Side-chain changes in a minibinder against a Youngiibacter helix-turn-helix protein

The target is a DNA-binding helix-turn-helix domain-containing protein from Youngiibacter, or possibly one domain of it: MDAANRTGFGINNSDTYHGLRESELENLLEEVDPEGFIPMKCNATFIVSEDLRITHEEKKDIVRLPIIRDTRVNQKLSENTLLGCISKEARDRKKPITRRLNSGAIACAVPVFSAGYMKGIVVFFYTELNEDELVERIGEIADTTLNDAYLKSQGFDKTTLHSRDALAKDAPITLEEYEKFAIINAGEALKWNISKMARTLGIGRNTLYYKMKKYEIG

The starting design is a 68-residue minibinder: MKKKYIFLAVKVDKNGNESIVLTKKVPGDIIGSDDDFFKDFLNFLNIFSLFSLLFKDDDEYIVKPFEI

In silico complex, binder last:
């Protein structure tokens, strides 16, 4: 049984999106589609079912990820493991969940729904991110795929990010810069109330203080 | 006629209003099998997961492929 059938992420599980008017859909379809919508490099990918069972795994370079070394397809995950915990949280909160490990690795869980019910949770692991590659990838994607109004509401300007001169040259966008930007935006929105900022960012107060010192915010 | 697909990530706010966060048009003639479609969708989710590091809201997100 192939991965598409086992996971339900195959072509036959697509739905018709009902949240947009026909004219809005036509506008999306007229956007230039960038060639080389190339997958970002990651160290491992998992698909986890609603009942927390691994239905798909791909491990590429996991020497620095011992916590997923012995996982296998069909394994039922305990909520006490990292993979089980972030999968459950993504499922329950219906949003992406990101965790930074003590090693510096990043795990990101993305819930996927169809027809109002859970299809699965996709979890990506990264032990390092290439800043130049991320900046290039974001620039390509922002050209044709990101919603400008949404990005502006999050304090991110697709036009500035997409600017061929500013972004494509020597304007790096690192995970640290994304984090710094998120902290500044939270601070401005919450009038620098540390407790509210930490809650909004999903981190502890002491962690927030450390990051603000690290990034010279404040 | 060739079928067309789009990958969407949509934010749903507390009032039920939807905003498109990320899209990817997928021409049907490039998708020749379930495996190709599956891999392309995983690539889309990979990109979305990295952008989600900037999300500061507690809203819900719908991320899935759609047939057009």

The site is a largely hydrophobic surface, where target strands bearing Cys108, Val110, Phe124 and Tyr126 meet helices bearing Leu134 and Ile141. The binder lays its helix here, while its strands and a loop reach the surrounding surface. All structures, and all judgements of whether a change helps or harms binding, are computed rather than measured. Changed residues are always the binder's, and the partners they contact are the target's.

1. The binder with Leu22 to Val, Phe38 to Tyr and Phe51 to Met is predicted to underperform the starting design. Val22 in the second strand and Met51 in the helix keep their predecessors' partners. Tyr38, also helical, trades Ala3, Ala4 and Phe9 for Thr7. The loss cannot be assigned to any one change.

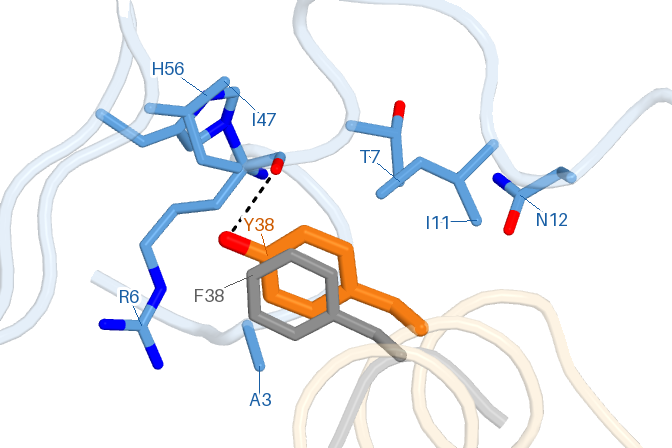
Phe38 to Tyr near target Ala3, Thr7 and Ile47, with the old side chain gray, the new one orange and target residues blue. Only one of the repeated predictions is pictured each time, with dashes for its possible hydrogen bonds; the description keeps to bonds found in a majority of the models.

2. For Phe38 to Val, Leu50 to Phe and Ile68 to Leu, the computed result is a loss relative to the starting design. Val38 touches only Thr7, and the terminal Leu68 lets go of Leu29. In the helix, Phe50 adds Leu129 and Leu134 to Met40 and Tyr126, but the binder's Asn46 loses its hydrogen bond to the Met40 backbone. The individual effects remain unresolved.

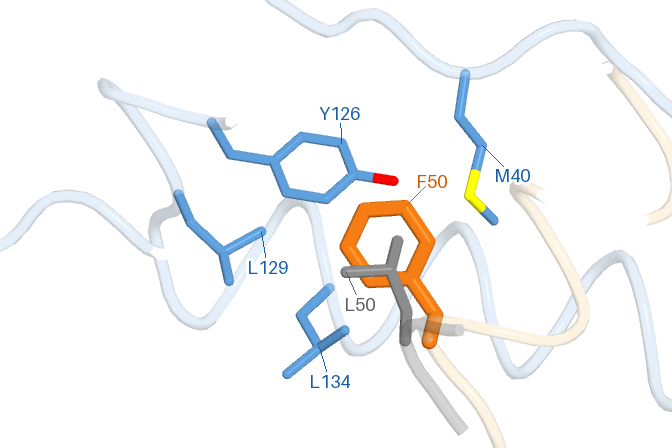
Leu50 to Phe among target Met40, Tyr126, Leu129 and Leu134.

3. With Leu45 to Val, Leu53 to Ile and Phe66 to Leu, predicted engagement of the target intensifies. The pose shifts, and in the helix Val45 gains Val110 while Ile53 extends from Thr98 to Ile106, Cys108, Tyr126 and Leu134. Leu66, in the third strand, makes only glancing contact where Phe66 lay against Asp15, Thr16 and Tyr17. The β-branched side chains may fit the target's strands better, though neither is isolated. All three changes are carried forward.

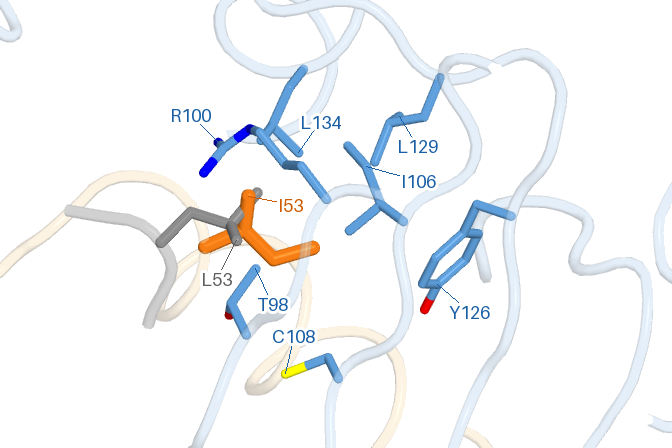
Leu53 to Ile beside target Thr98, Ile106, Cys108, Tyr126 and Leu134.

4. With Ile47 to Phe and Ser49 to Asp, the modelled grip is far looser than that of the best design so far, variant 3. No reliable pose emerges. Ile47 had lain against Phe37, Pro39 and Ile141, and Ser49 against Cys108 and Phe124. Crowding by the ring or burial of a carboxylate could each be responsible.

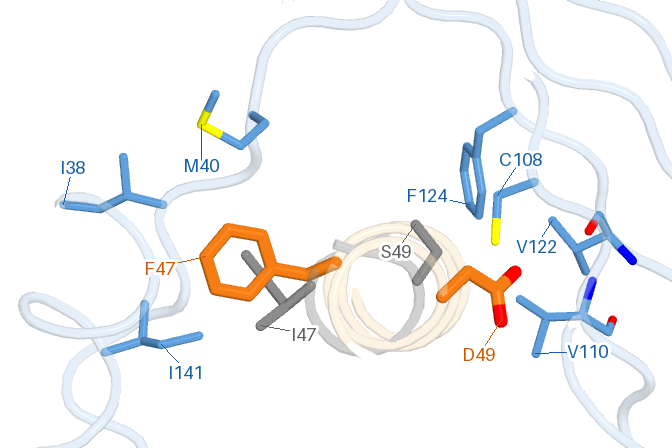
Ile47 to Phe and Ser49 to Asp, overlaid on the earlier pose near target Cys108, Phe124 and Ile141.

5. The binder with Val21 to Leu, Leu22 to Val and Phe55 to Lys is predicted to fall far short of variant 3. It too cannot be placed reliably. The original strand residues met Tyr150, Thr145 and Leu146, and the loop residue Phe55 brushed Tyr150 and Gln154, so all three changes may disturb the same flank.

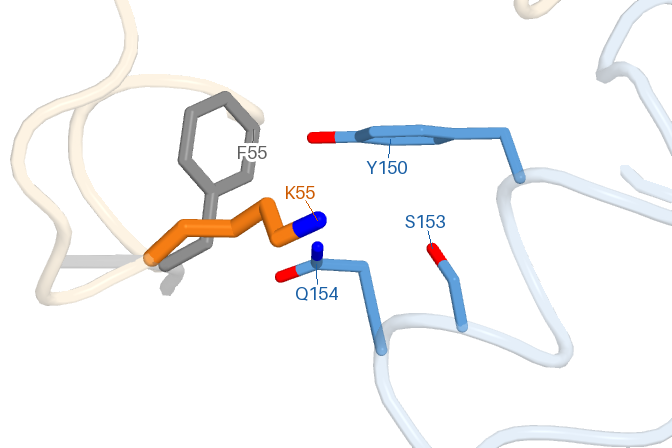
Phe55 to Lys, overlaid on the earlier pose near target Tyr150 and Gln154.

6. For Ile53 to Phe alone, the computed result is a large loss relative to variant 3. The pose shifts, and Phe53 keeps no stable partner where isoleucine nestled among Thr98, Ile106, Cys108, Tyr126 and Leu134. The binder's Asp58 also loses its salt bridge to Arg93. The pocket appears too confined for an aromatic ring.

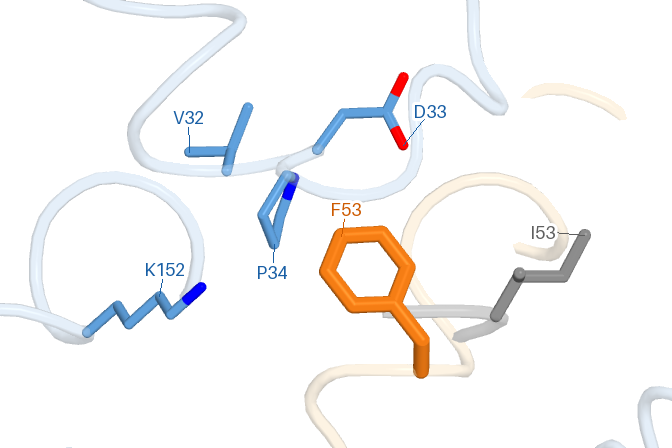
Ile53 to Phe, with the old binder overlaid on the new pose, near target Val32, Pro34 and Lys152.

7. With Val45 to Leu, Lys64 to Ile and Ile68 to Val, predicted engagement wanes sharply relative to variant 3. The restored Leu45 loses Val110. In the third strand, Ile64 keeps Tyr17 but loses Phe113, while Val68 retains Leu29. This is consistent with a preference for valine at 45, without establishing it.

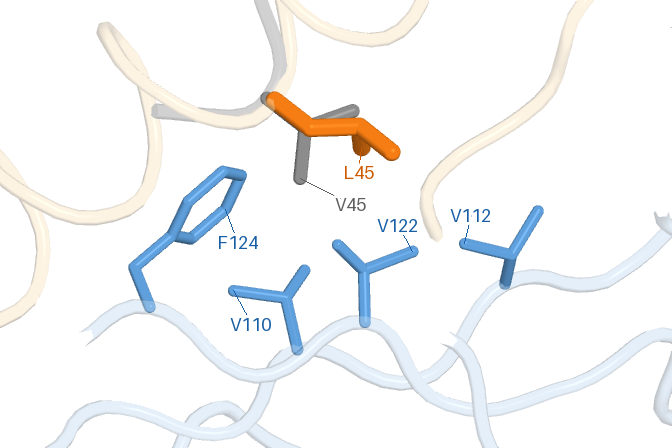
Val45 to Leu against target Val110, Val112, Val122 and Phe124.

8. With Glu60 to Asp, the modelled grip is far looser than that of variant 3. Glu60, in the third strand, rests against Lys94, whereas aspartate only grazes Arg93 and Lys94. The binder's Val45 also loses Val112. Since the charge is unchanged, the longer reach of glutamate probably matters, although these modest differences hardly explain so large a loss.

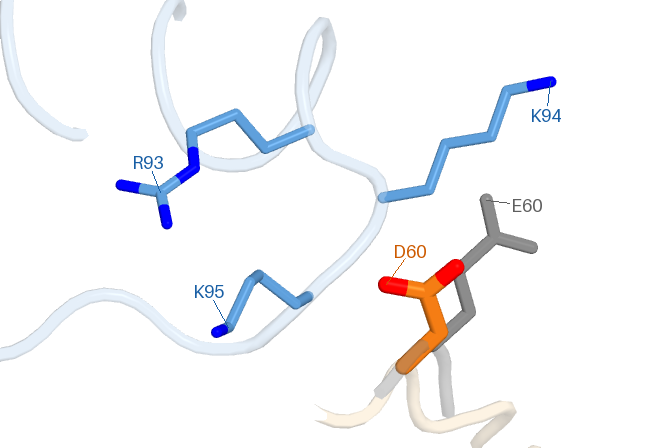
Glu60 to Asp beside target Arg93, Lys94 and Lys95.

9. The binder with Asp34 to Arg and Ile53 to Ser is predicted to underperform variant 3. In a shifted pose, helix position 34 exchanges an unfavorable proximity to Asp2 for contact with Leu28 and a salt bridge to Glu31. Ser53 retains only Thr98. Leaving the hydrophobic pocket underfilled plausibly outweighs the improved charge pairing.

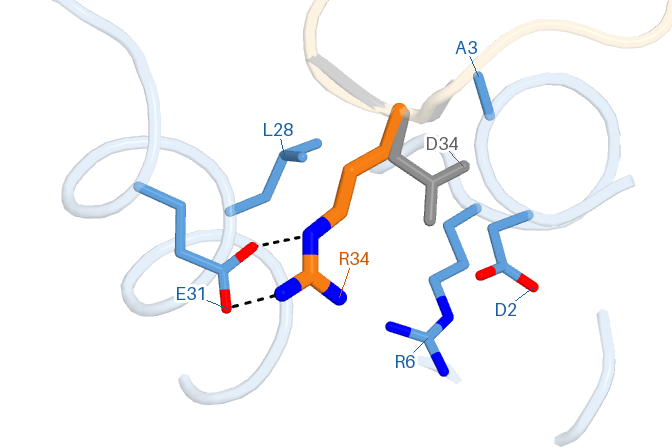
Asp34 to Arg, with the old binder overlaid on the new pose, near target Asp2, Leu28 and Glu31.

10. For Ser49 to Ala, the computed result is a gain over variant 3. Alanine gives up serine's hydrogen bond to Tyr126 but stays against Cys108 and Phe124, and the binder's Leu54 gains Val135. In such nonpolar surroundings the hydroxyl may cost more to bury than its bond repays, and alanine also favors helix formation. The change is carried forward.

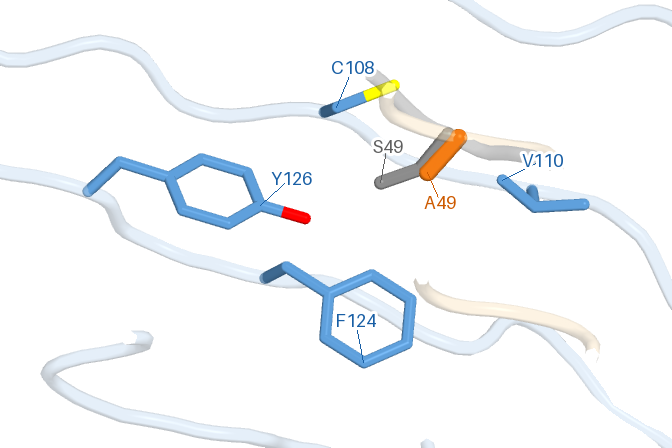
Ser49 to Ala among target Cys108, Val110, Phe124 and Tyr126.

11. With Ile68 to Leu, predicted engagement remains about that of the best design so far, now variant 10. Leucine keeps Leu25 and adds Leu29, suggesting that the chain end accommodates either isomer. Isoleucine is retained.

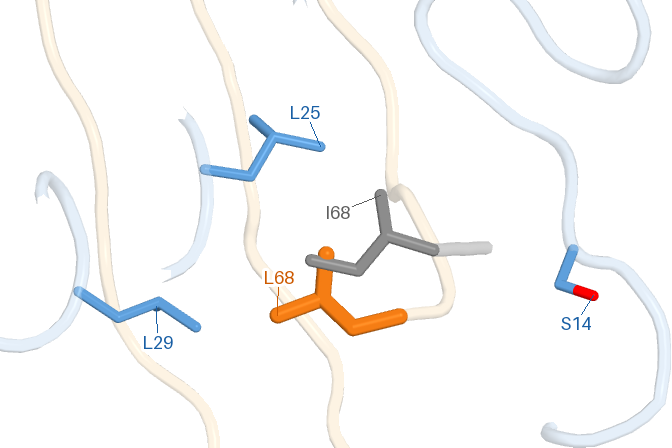
Ile68 to Leu near target Leu25 and Leu29.

12. With Glu18 to Phe, Asp34 to Glu and Asp57 to Glu, the modelled grip is far looser than that of variant 10. The pose shifts, and position 34 has no lasting contact before or after. Phe18, in the second strand, cannot make glutamate's hydrogen bond to Tyr17. In the loop, Glu57 keeps the backbone bond to Lys95 but loses the bond to Gln154. Either polar loss could contribute.

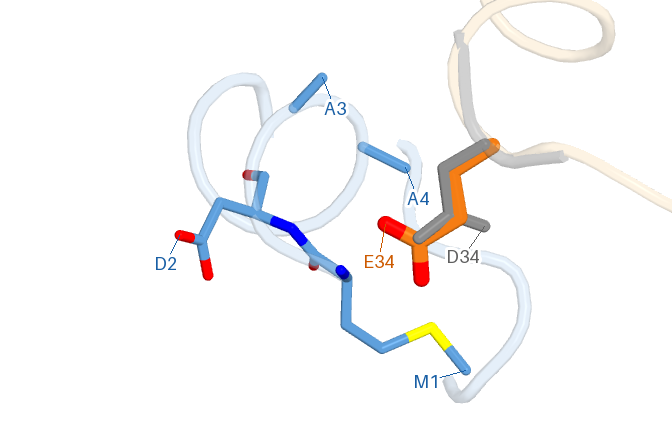
Asp34 to Glu, with the old binder overlaid on the new pose, near target Asp2 and Ala3.

13. The binder with Phe37 to Tyr and Phe55 to Lys is predicted to bind far less well than variant 10. In the helix, Tyr37 finds Gly10 and Ile11 where phenylalanine had no settled partner. Lys55 abandons the contacts of Phe55 with Leu151, Gln154 and Phe156. Lysine here also featured in variant 5, suggesting that this patch prefers a hydrophobic residue, though the change is never tested alone.

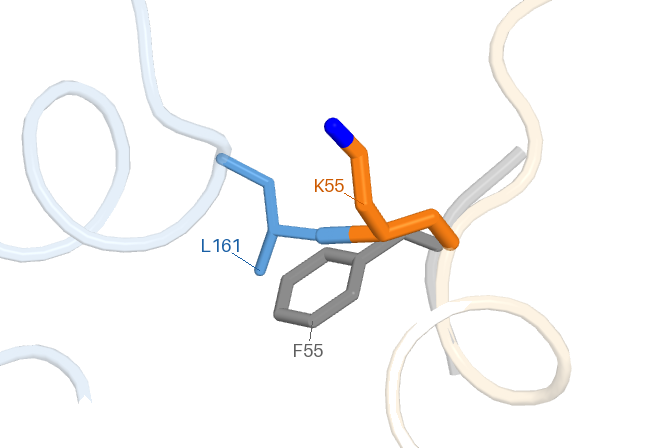
Phe55 to Lys, with the old binder overlaid on the new pose, near target Leu161.

14. For Lys64 to His and Pro65 to Tyr, the computed result is a large loss relative to variant 10. The pose shifts, His64 only skims Phe113, against which lysine had rested, and Tyr65 meets Ser114 where proline brushed Phe9 and Phe113. Two bulky rings, with proline's backbone constraint removed, may unsettle the third strand.

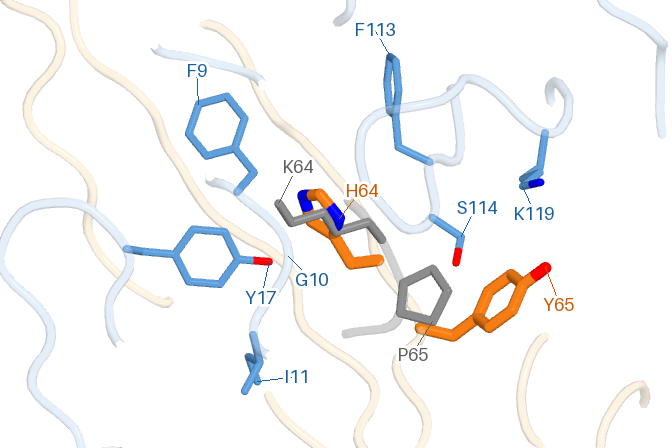
Pro65 to Tyr and Lys64 to His near target Phe9, Phe113 and Ser114.

15. With Phe38 to Asn and Lys64 to Gln, predicted engagement intensifies relative to variant 10. Asn38 trades Ile47 and His56 for Thr7, so a ring is evidently dispensable here. Gln64 keeps Phe113, adds Tyr17 and hydrogen-bonds to the Ala115 backbone. Its slender, neutral side chain may anchor the strand better, although the two changes share the credit. Both are kept.

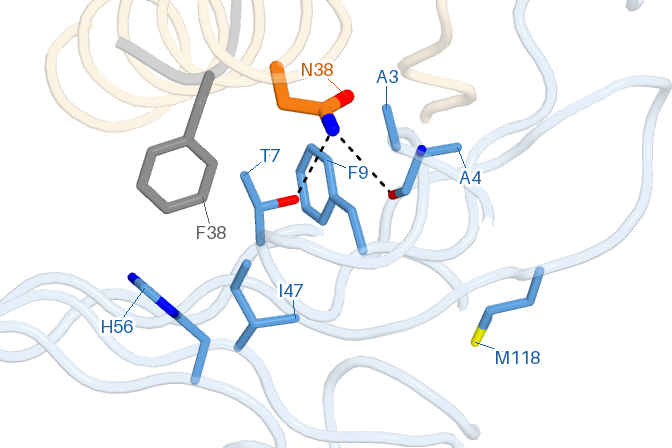
Phe38 to Asn near target Thr7, Ile47 and His56.

Variant 15 is the best design overall, with a confidently modelled interface and predicted binding far better than at the start. It carries Asn38, Val45, Ala49, Ile53, Gln64 and Leu66: MKKKYIFLAVKVDKNGNESIVLTKKVPGDIIGSDDDFNKDFLNFVNIFALFSILFKDDDEYIVQPLEI

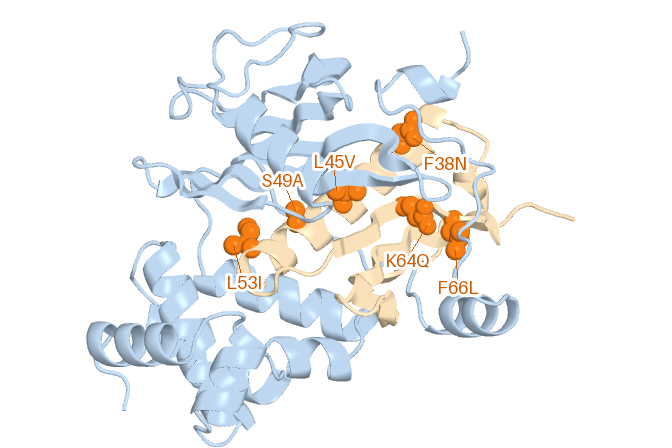
The final complex, with the target pale blue, the binder pale orange and side chains that differ from the start as orange spheres.

The predictions favor a binder whose helix carries the interface through closely fitted nonpolar side chains. Ala49 against Cys108 and Phe124 is directly supported, as is isoleucine over phenylalanine at 53, beside Thr98 and Ile106. Val45 against Val110 and Val112 is supported only in combination. The binder's Phe41, Ile47, Phe48, Leu50, Phe51 and Leu54 complete this hydrophobic face.

At the rim, the predictions favor glutamate at 60 against Lys94 and, less certainly, Phe55 near Tyr150 and hydrogen bonds from Glu18, Asp57 and Gln64. Position 68 accepts isoleucine or leucine. The clearest changes to avoid are phenylalanine at 53 and aspartate at 60. Aspartate at 49, serine at 53, lysine at 55 and rings at 64 and 65 are also suspect, though each is seen only alongside other changes.